# Designing a minibinder against a DUF982 protein

The surface covered by this binder is a mostly helical patch, edged by loops, on a DUF982 domain-containing protein from the Sinorhizobium/Ensifer group. It mixes tyrosines and small residues with arginines and lysines. Every structure and outcome here is computed, and none is measured.

Target sequence: MYEIPWSKPVNINMLDGRCRTVVGPLDAMHCLQSEWPVRDGAYYGCAIRACNAALKRRKRPEDARAAFIAALREAFLTVVPMQEEGHGPRPLE

The starting design is a helical minibinder of 92 residues: MSREELIMLVDKTLDEIDKVMRPLMINGSEEVMEEEKELGKLIMQLLRIEDKAENDPNADIDELMKELEELVKKKEEVVKVIEAKKAAEENQ

The predicted pose of the binder on its target:
């Protein structure tokens, strides 16, 4: 099975303080299946399914990226901005 | 009833759930938070059925189809509640 890189990777602050760059649905699947803190939430399954479908070329990789971000938010994991995002999500919460 | 037909039906059901959940993710969902959580549980159960159908040569396809039918009914119930709540919200 081969990675399908997203045009913009997703940078995550993990709960243990580690920072991880997730480059596509294969990498995202590894995250979801190994150390994911919230597996009984609404969007965990969505992310699993969307990433698997993207790897099978049945869905666009960018749809999997959106689903993965929803699962991150549900797990209270912070998406770390690339260079431009130091301001974007700060007013929310 | 074939293994492939079961897999196609599971995938169709997952697509239907995704179409419901995607706008909830965008527009906020506090009124339907329990329904979203129920849909998430259904997704995981549907994925288990699909995995068994794809990877377990000893899987009982008729039993998996029965399980799928129960999950589809539950999905329809949860979606109706979501749609009713969204319709009420729109009229306010």
């Amino acid at each position: 099975m081969y990675e399908i890189p997203w045009s913009k990777p997703v940078n995550i602050n993990m709960l243990d303080g580690r920072c991880r760059t997730v480059v596509g649905p294969l990498d995202a699947m590894h995250c979801l299946q190994s150390e994911w803190p919230v597996r009984d939430g609404a969007y965990y399954g969505c992310a699993i399914r969307a990433c698997n479908a993207a790897l099978k070329r049945r869905k666009r990789p960018e749809d999997a990226r959106a689903a993965f971000i929803a699962a991150l938010r549900e797990a209270f994991l912070t998406v770390v901005p690339m260079q431009e995002e130091g301001h974007g999500p700060r007013p929310l919460e | 009833m074939s293994r492939e037909e079961l897999i196609m039906l599971v995938d169709k059901t997952l697509d239907e759930i995704d179409k419901v959940m995607r706008p909830l993710m965008i527009n906020g969902s506090e009124e339907v938070m329990e329904e979203e959580k129920e849909l998430g549980k259904l997704i995981m159960q549907l994925l288990r059925i699909e995995d068994k159908a794809e990877n377990d040569p000893n899987a009982d396809i008729d039993e998996l189809m029965k399980e799928l039918e129960e999950l589809v009914k539950k999905k329809e119930e949860v979606v109706k509640v979501i749609e009713a709540k969204k319709a009420a919200e729109e009229n306010q």

Mutations always refer to the binder. Each step is compared with the baseline, the best design so far.

## Step 1

What does E36F, in the binder's second helix, do to the starting design?

Prediction: It scores far below the baseline and is dropped. Binder Glu36 hydrogen-bonds to target Tyr43 and packs against it. With phenylalanine, the complex has no reliable arrangement. The rigid ring may be too bulky for this spot.

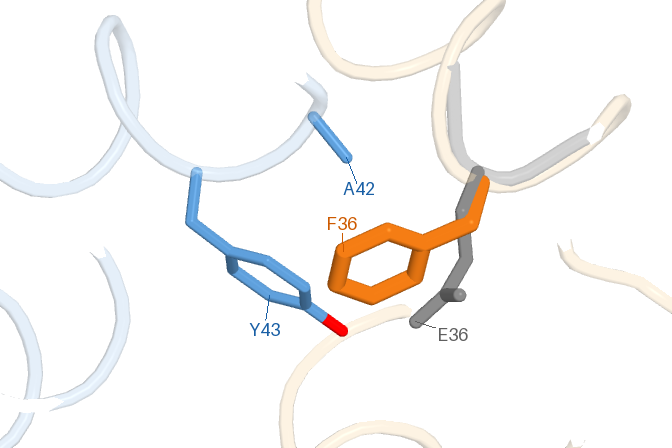
E36F overlaid on the baseline pose near target Ala42 and Tyr43, with the old side chain gray, the new one orange and target residues blue. These views use one predicted model apiece and draw its polar contacts as dashes; the discussion ignores those that don't recur across predictions.

## Step 2

How does E36A fare at the same position?

Prediction: It scores above the baseline and replaces it. Ala36 gives up the Tyr43 contacts and only grazes target Ala42. However, binder Met33 now packs against target Tyr43, Lys37 against target Gly41, and Glu54 forms a salt bridge with target Arg58. A small side chain probably lets its neighbors settle onto the target.

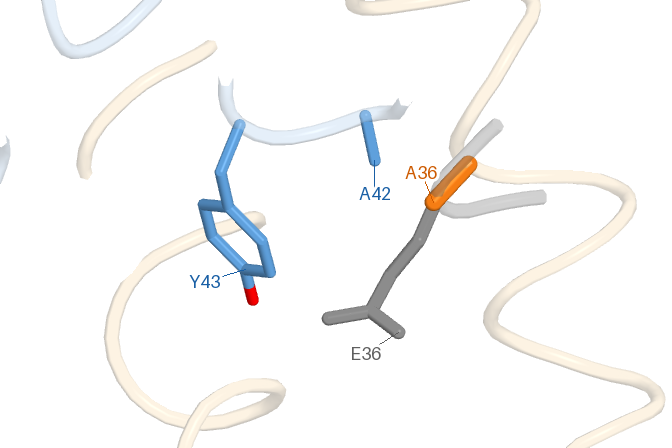
E36A with target Ala42 and Tyr43.

## Step 3

What follows from L24V in the first helix?

Prediction: The variant falls far below the baseline. Leu24 only brushes target Tyr43, and valine makes no lasting contact. Despite gains elsewhere, binder Met21 loses its packing and backbone hydrogen bond with Tyr43, and Asp11 its backbone hydrogen bond with target Arg49. Leucine may help position the helix, a job less suited to valine, which branches near the backbone.

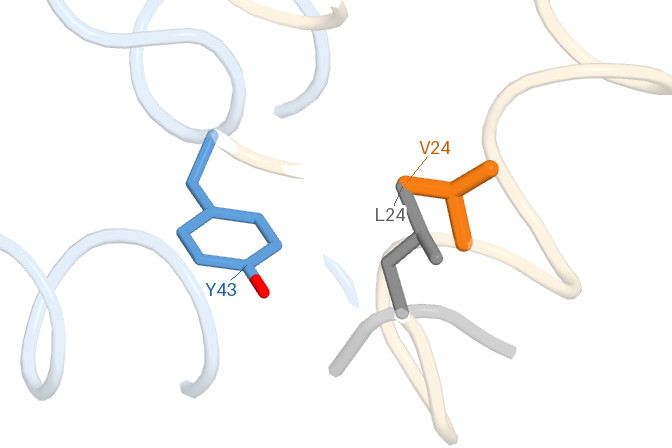
L24V with target Tyr43.

## Step 4

Where does L47V+E50V, in the second helix, leave the design?

Prediction: It lands far below the baseline. Binder Leu47 rests on target Ile48 and Arg49, while Glu50 lightly touches target Arg58. The variant has no dependable docking geometry. Shorter nonpolar reach and a lost negative charge are both plausible causes, and this step cannot separate them.

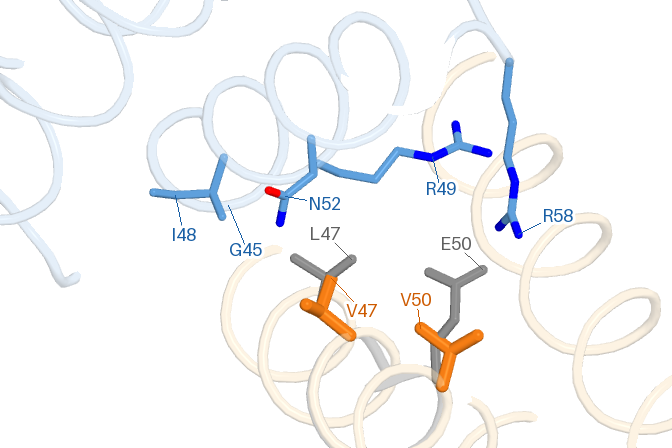
L47V+E50V overlaid on the baseline pose, with target Gly45, Ile48, Arg49, Asn52 and Arg58.

## Step 5

What is the effect of D15Q in the first helix?

Prediction: The design scores below the baseline. Asp15 forms salt bridges with target Arg49 and Lys59, whereas neutral glutamine just skims Arg49. Binder Asp18 picks up Lys59 and Glu50 pairs with target Lys56, but Asp11 loses its backbone hydrogen bond to Arg49. Negative charge at position 15 appears to matter.

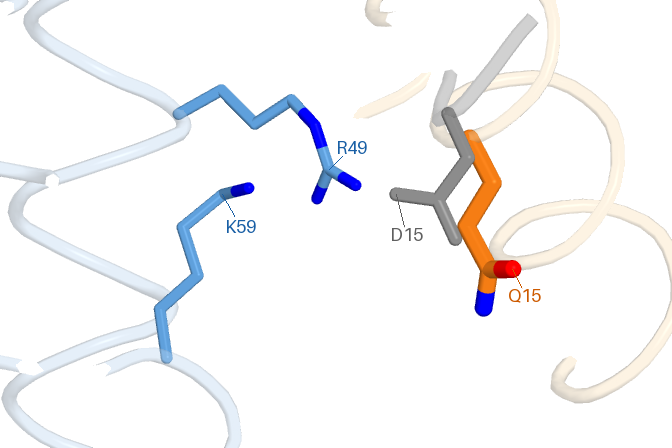
D15Q with target Arg49 and Lys59.

## Step 6

How does K37L+I43V, in the second helix, compare?

Prediction: The pair scores far below the baseline. Binder Lys37 packs against target Gly41, and binder Ile43 against target Gly45 and Cys46. After the mutations, no convincing complex emerges. Glycine has no side chain to meet a partner halfway, so shorter residues may leave gaps, though either mutation could be responsible.

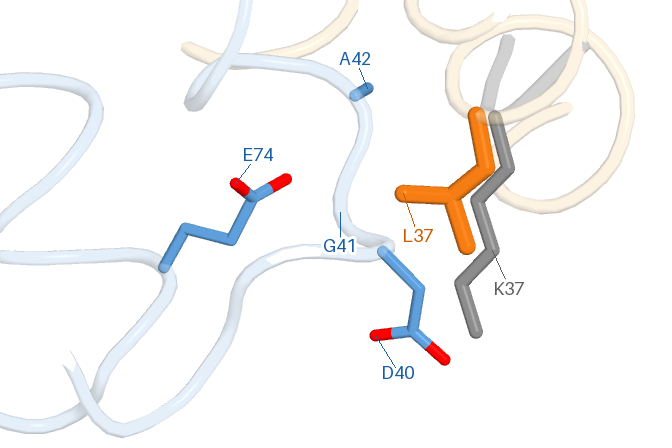
K37L overlaid on the baseline pose, with target Asp40, Gly41, Ala42 and Glu74.

## Step 7

What happens with D11E+M25E, both in the first helix?

Prediction: This variant scores above the baseline and is carried forward, along with E36A. Glu11 loses the backbone hydrogen bond to target Arg49 but keeps that salt bridge, and now also packs against and pairs with target Arg58. Glu25 preserves methionine's packing on target Tyr43 and Ala70 and its backbone hydrogen bond to Tyr43, adding a salt bridge to target Arg73.

Binder Lys37 and Met44 lose their packing on target Gly41 and Gly45, respectively. Glutamate seems to suit both mutated sites because it offers a carbon stem for packing and a charged tip, but neither mutation can be credited alone.

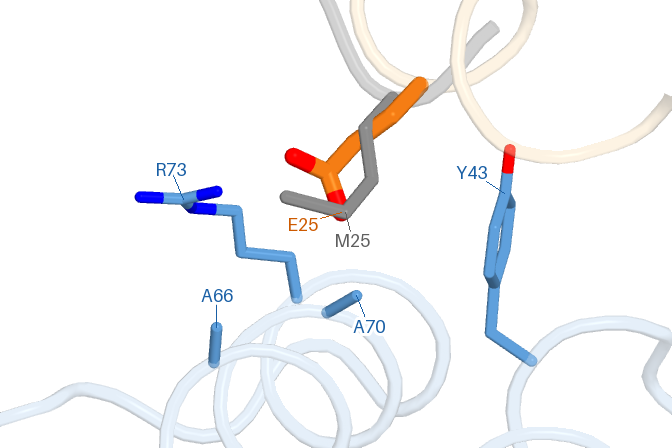
M25E with target Tyr43, Ala66, Ala70 and Arg73.

## Step 8

What does the charge reversal K37E do in the second helix?

Prediction: It puts the design below the baseline. Both side chains make only glancing contact with target Asp40, Gly41 and Ala42. Binder Met44 regains target Gly45, but Met21 loses its backbone hydrogen bond to target Tyr43 and Met33 loses its packing there. Repulsion from Asp40 may shift this end of the binder.

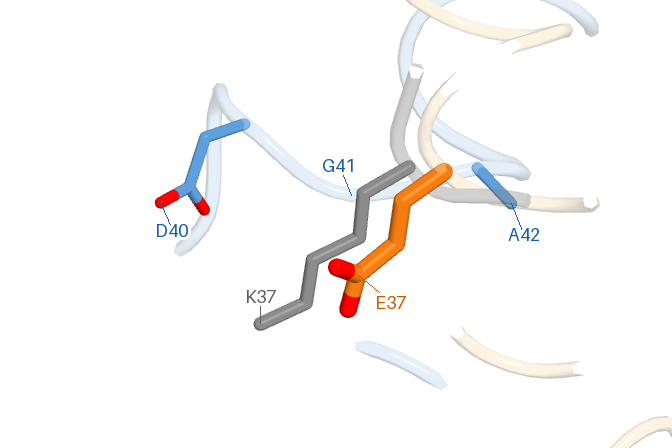
K37E with target Asp40, Gly41 and Ala42.

## Step 9

How does L24Y+E50N, spanning the first two helices, perform?

Prediction: It scores below the baseline. Neither new residue holds a contact with the target, so Leu24's light touch on target Tyr43 and Glu50's salt bridge to target Arg58 disappear. Binder Lys37 and Met44 recover their glycine contacts, but Glu25 stops packing on Tyr43 and Met44 leaves target Ile48. Either the bulky ring or the lost charge could be the cause.

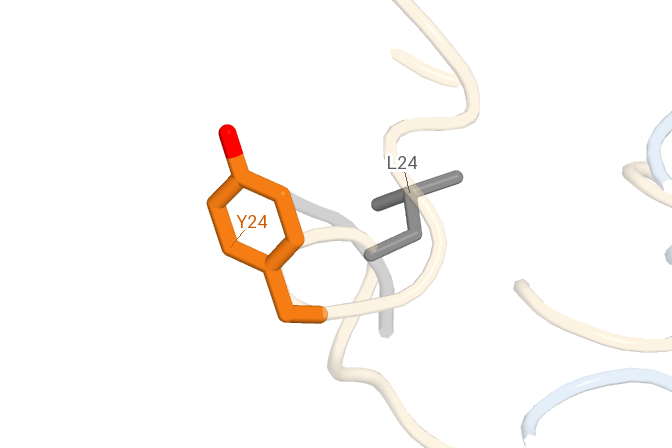
L24Y, with the old binder overlaid on the new pose and no target residue near enough to draw.

## Step 10

What comes of K80A in the third helix?

Prediction: The result is about level with the baseline, which stays. Neither lysine nor alanine engages the target here, so trimming the side chain probably leaves the interface undisturbed.

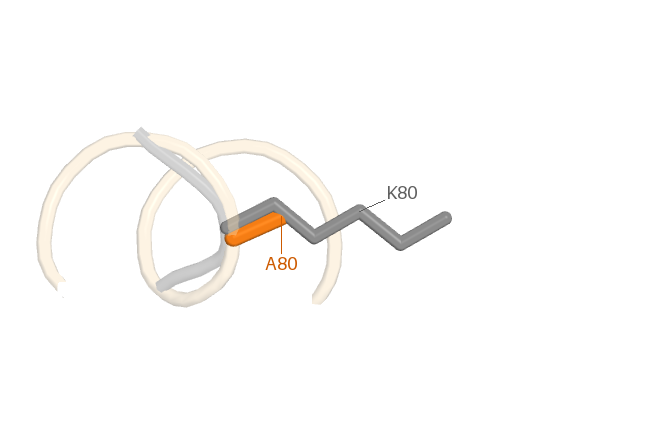
K80A, with no target residue near enough to draw.

## Step 11

What about E16K+K80A, in the first and third helices?

Prediction: The pair roughly ties the baseline and is not kept. Neither position has a stable target contact before or after. Unlike its neighbor Asp15, binder Glu16 seems free to change charge, probably because it has no partner on the target.

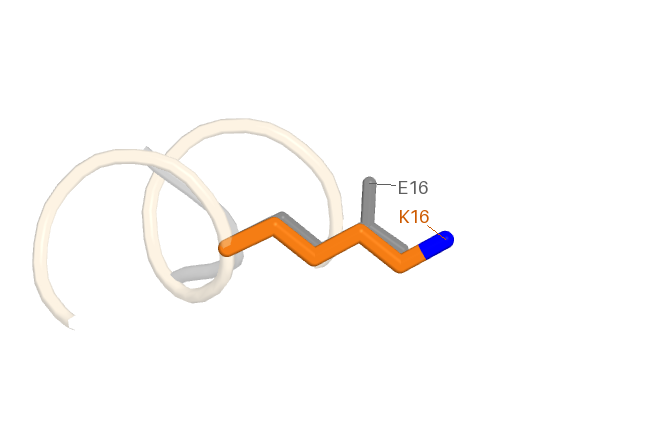
E16K, with no target residue near enough to draw.

## Step 12

How does L14K+E54L, in the first and second helices, turn out?

Prediction: It drops far below the baseline. Binder Leu14 packs against target Arg49, and Glu54 forms salt bridges with target Lys56 and Arg58. The variant cannot be placed on the target with confidence. Lysine would bring a positive charge beside Arg49, and leucine cannot pair with basic residues, so both may contribute.

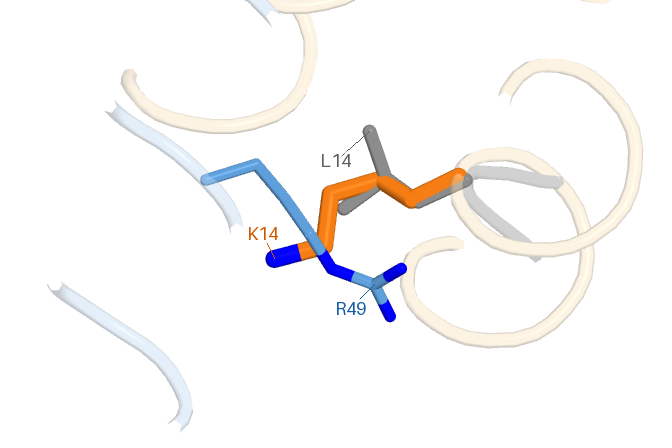
L14K overlaid on the baseline pose, with target Arg49.

## Step 13

What does D60S do in a binder loop?

Prediction: This design scores below the baseline. Neither aspartate nor serine makes a persistent target contact. Elsewhere, binder Met33 loses target Tyr43 while Met44 gains target Gly45. The contacts do not explain how this loop mutation causes the drop.

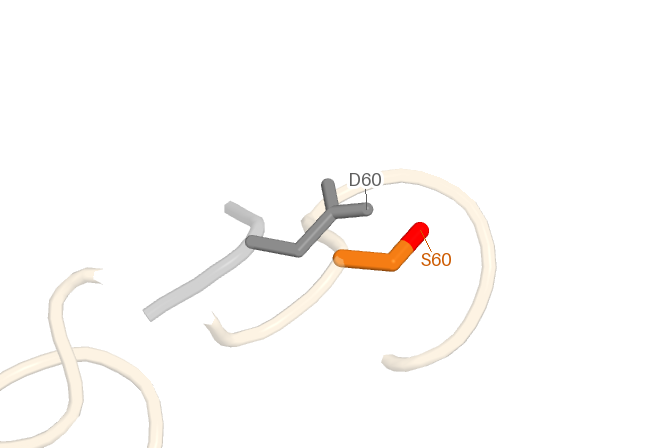
D60S, with no target residue near enough to draw.

## Step 14

How does I7V, early in the first helix, compare?

Prediction: It scores about the same as the baseline, which is retained. Isoleucine and valine both just brush target Arg58, so the missing methyl group appears to matter little at this edge.

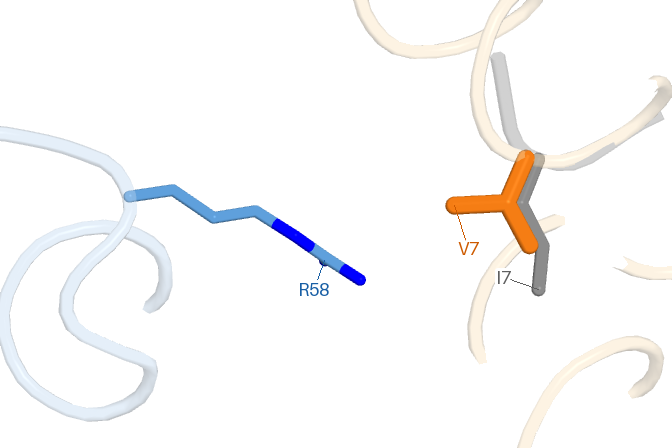
I7V with target Arg58.

## Step 15

What results from D18E in the first helix?

Prediction: The variant comes in below the baseline. Glu18 keeps aspartate's salt bridge to target Arg49 and adds packing on target Cys46 and Arg49, while binder Met44 regains target Gly45. However, the salt bridges from binder Glu11 to target Arg58 and from Asp15 to target Lys59 break, and binder Ile43 leaves Cys46. The longer side chain may crowd its neighbors.

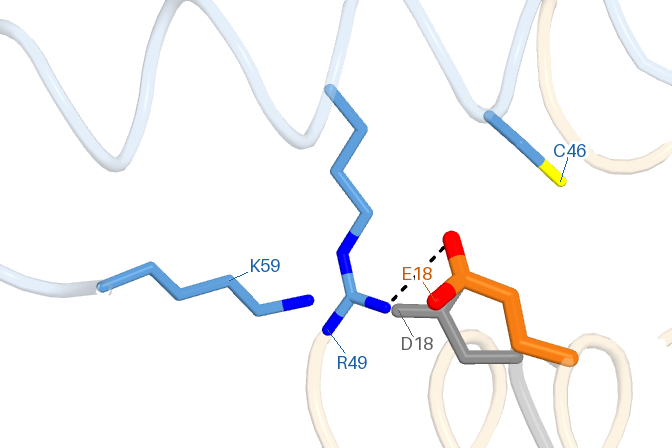
D18E with target Cys46, Arg49 and Lys59.

## Step 16

What is the outcome of L9M+M33N, in the first and second helices?

Prediction: The pair scores below the baseline. Position 9 stays out of contact with the target. Met33 packs against target Tyr43, but the shorter, polar asparagine does not, and binder Met21 loses its backbone hydrogen bond there. Met44 regains target Gly45. M33N is the likelier cause, though it is not tested alone.

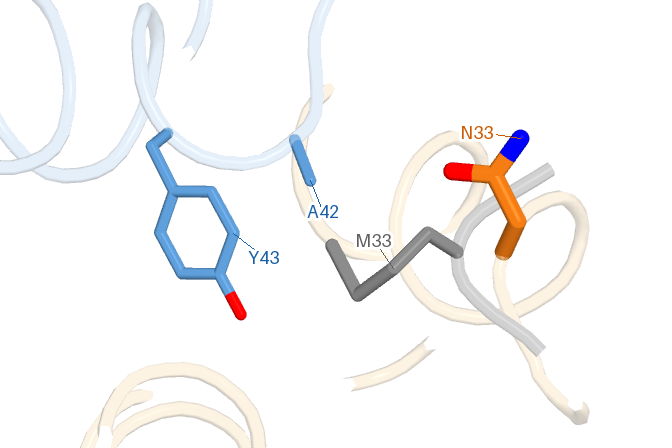
M33N with target Ala42 and Tyr43.

## What this target wants from a binder

The best design carries D11E+M25E+E36A. It scores far above the starting design, and its predicted interface is confident.

Final sequence: MSREELIMLVEKTLDEIDKVMRPLEINGSEEVMEEAKELGKLIMQLLRIEDKAENDPNADIDELMKELEELVKKKEEVVKVIEAKKAAEENQ

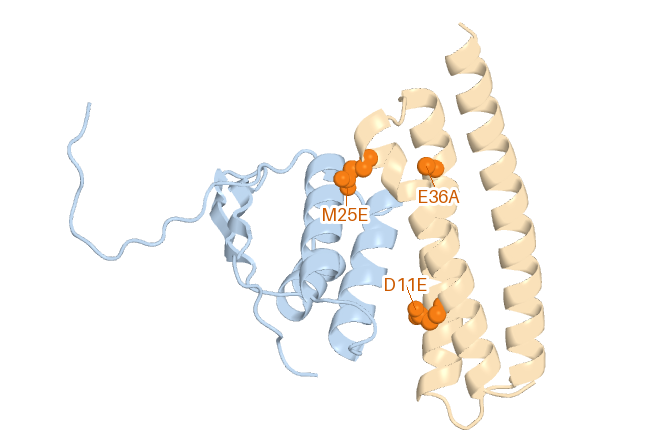
The whole final complex, with the target pale blue, the binder pale orange and side chains that differ from the start as orange spheres.

The predictions favor acidic side chains facing the target's basic residues. Binder Glu11, Asp15 and Asp18 gather around target Arg49, with Glu11 also reaching Arg58 and Asp15 reaching Lys59. Binder Glu50 and Glu54 pair with target Arg58, Glu54 also with Lys56, and Glu25 with Arg73. Length matters as well as charge: the best design has glutamate at 11 and 25, but aspartate does better at 18.

They also favor long nonpolar side chains across the helical patch. Binder Met21 and Met33 cover target Tyr43, Ile43 lies against target Gly45 and Cys46, and Met44 meets target Tyr44 and Ile48. Binder Leu14 and Leu47 pack against target Arg49. Position 36 does best with a small alanine, and position 24 with leucine despite its light contact.

The mutations to avoid are phenylalanine at 36, valine at 24, glutamine at 15, glutamate at 18 or 37, and serine at loop position 60. Shortening the packing residues or removing the paired acids also looks risky, although much of that evidence comes from combined mutations. Binder positions 7, 16 and 80 tolerate the substitutions tried, with no predicted gain.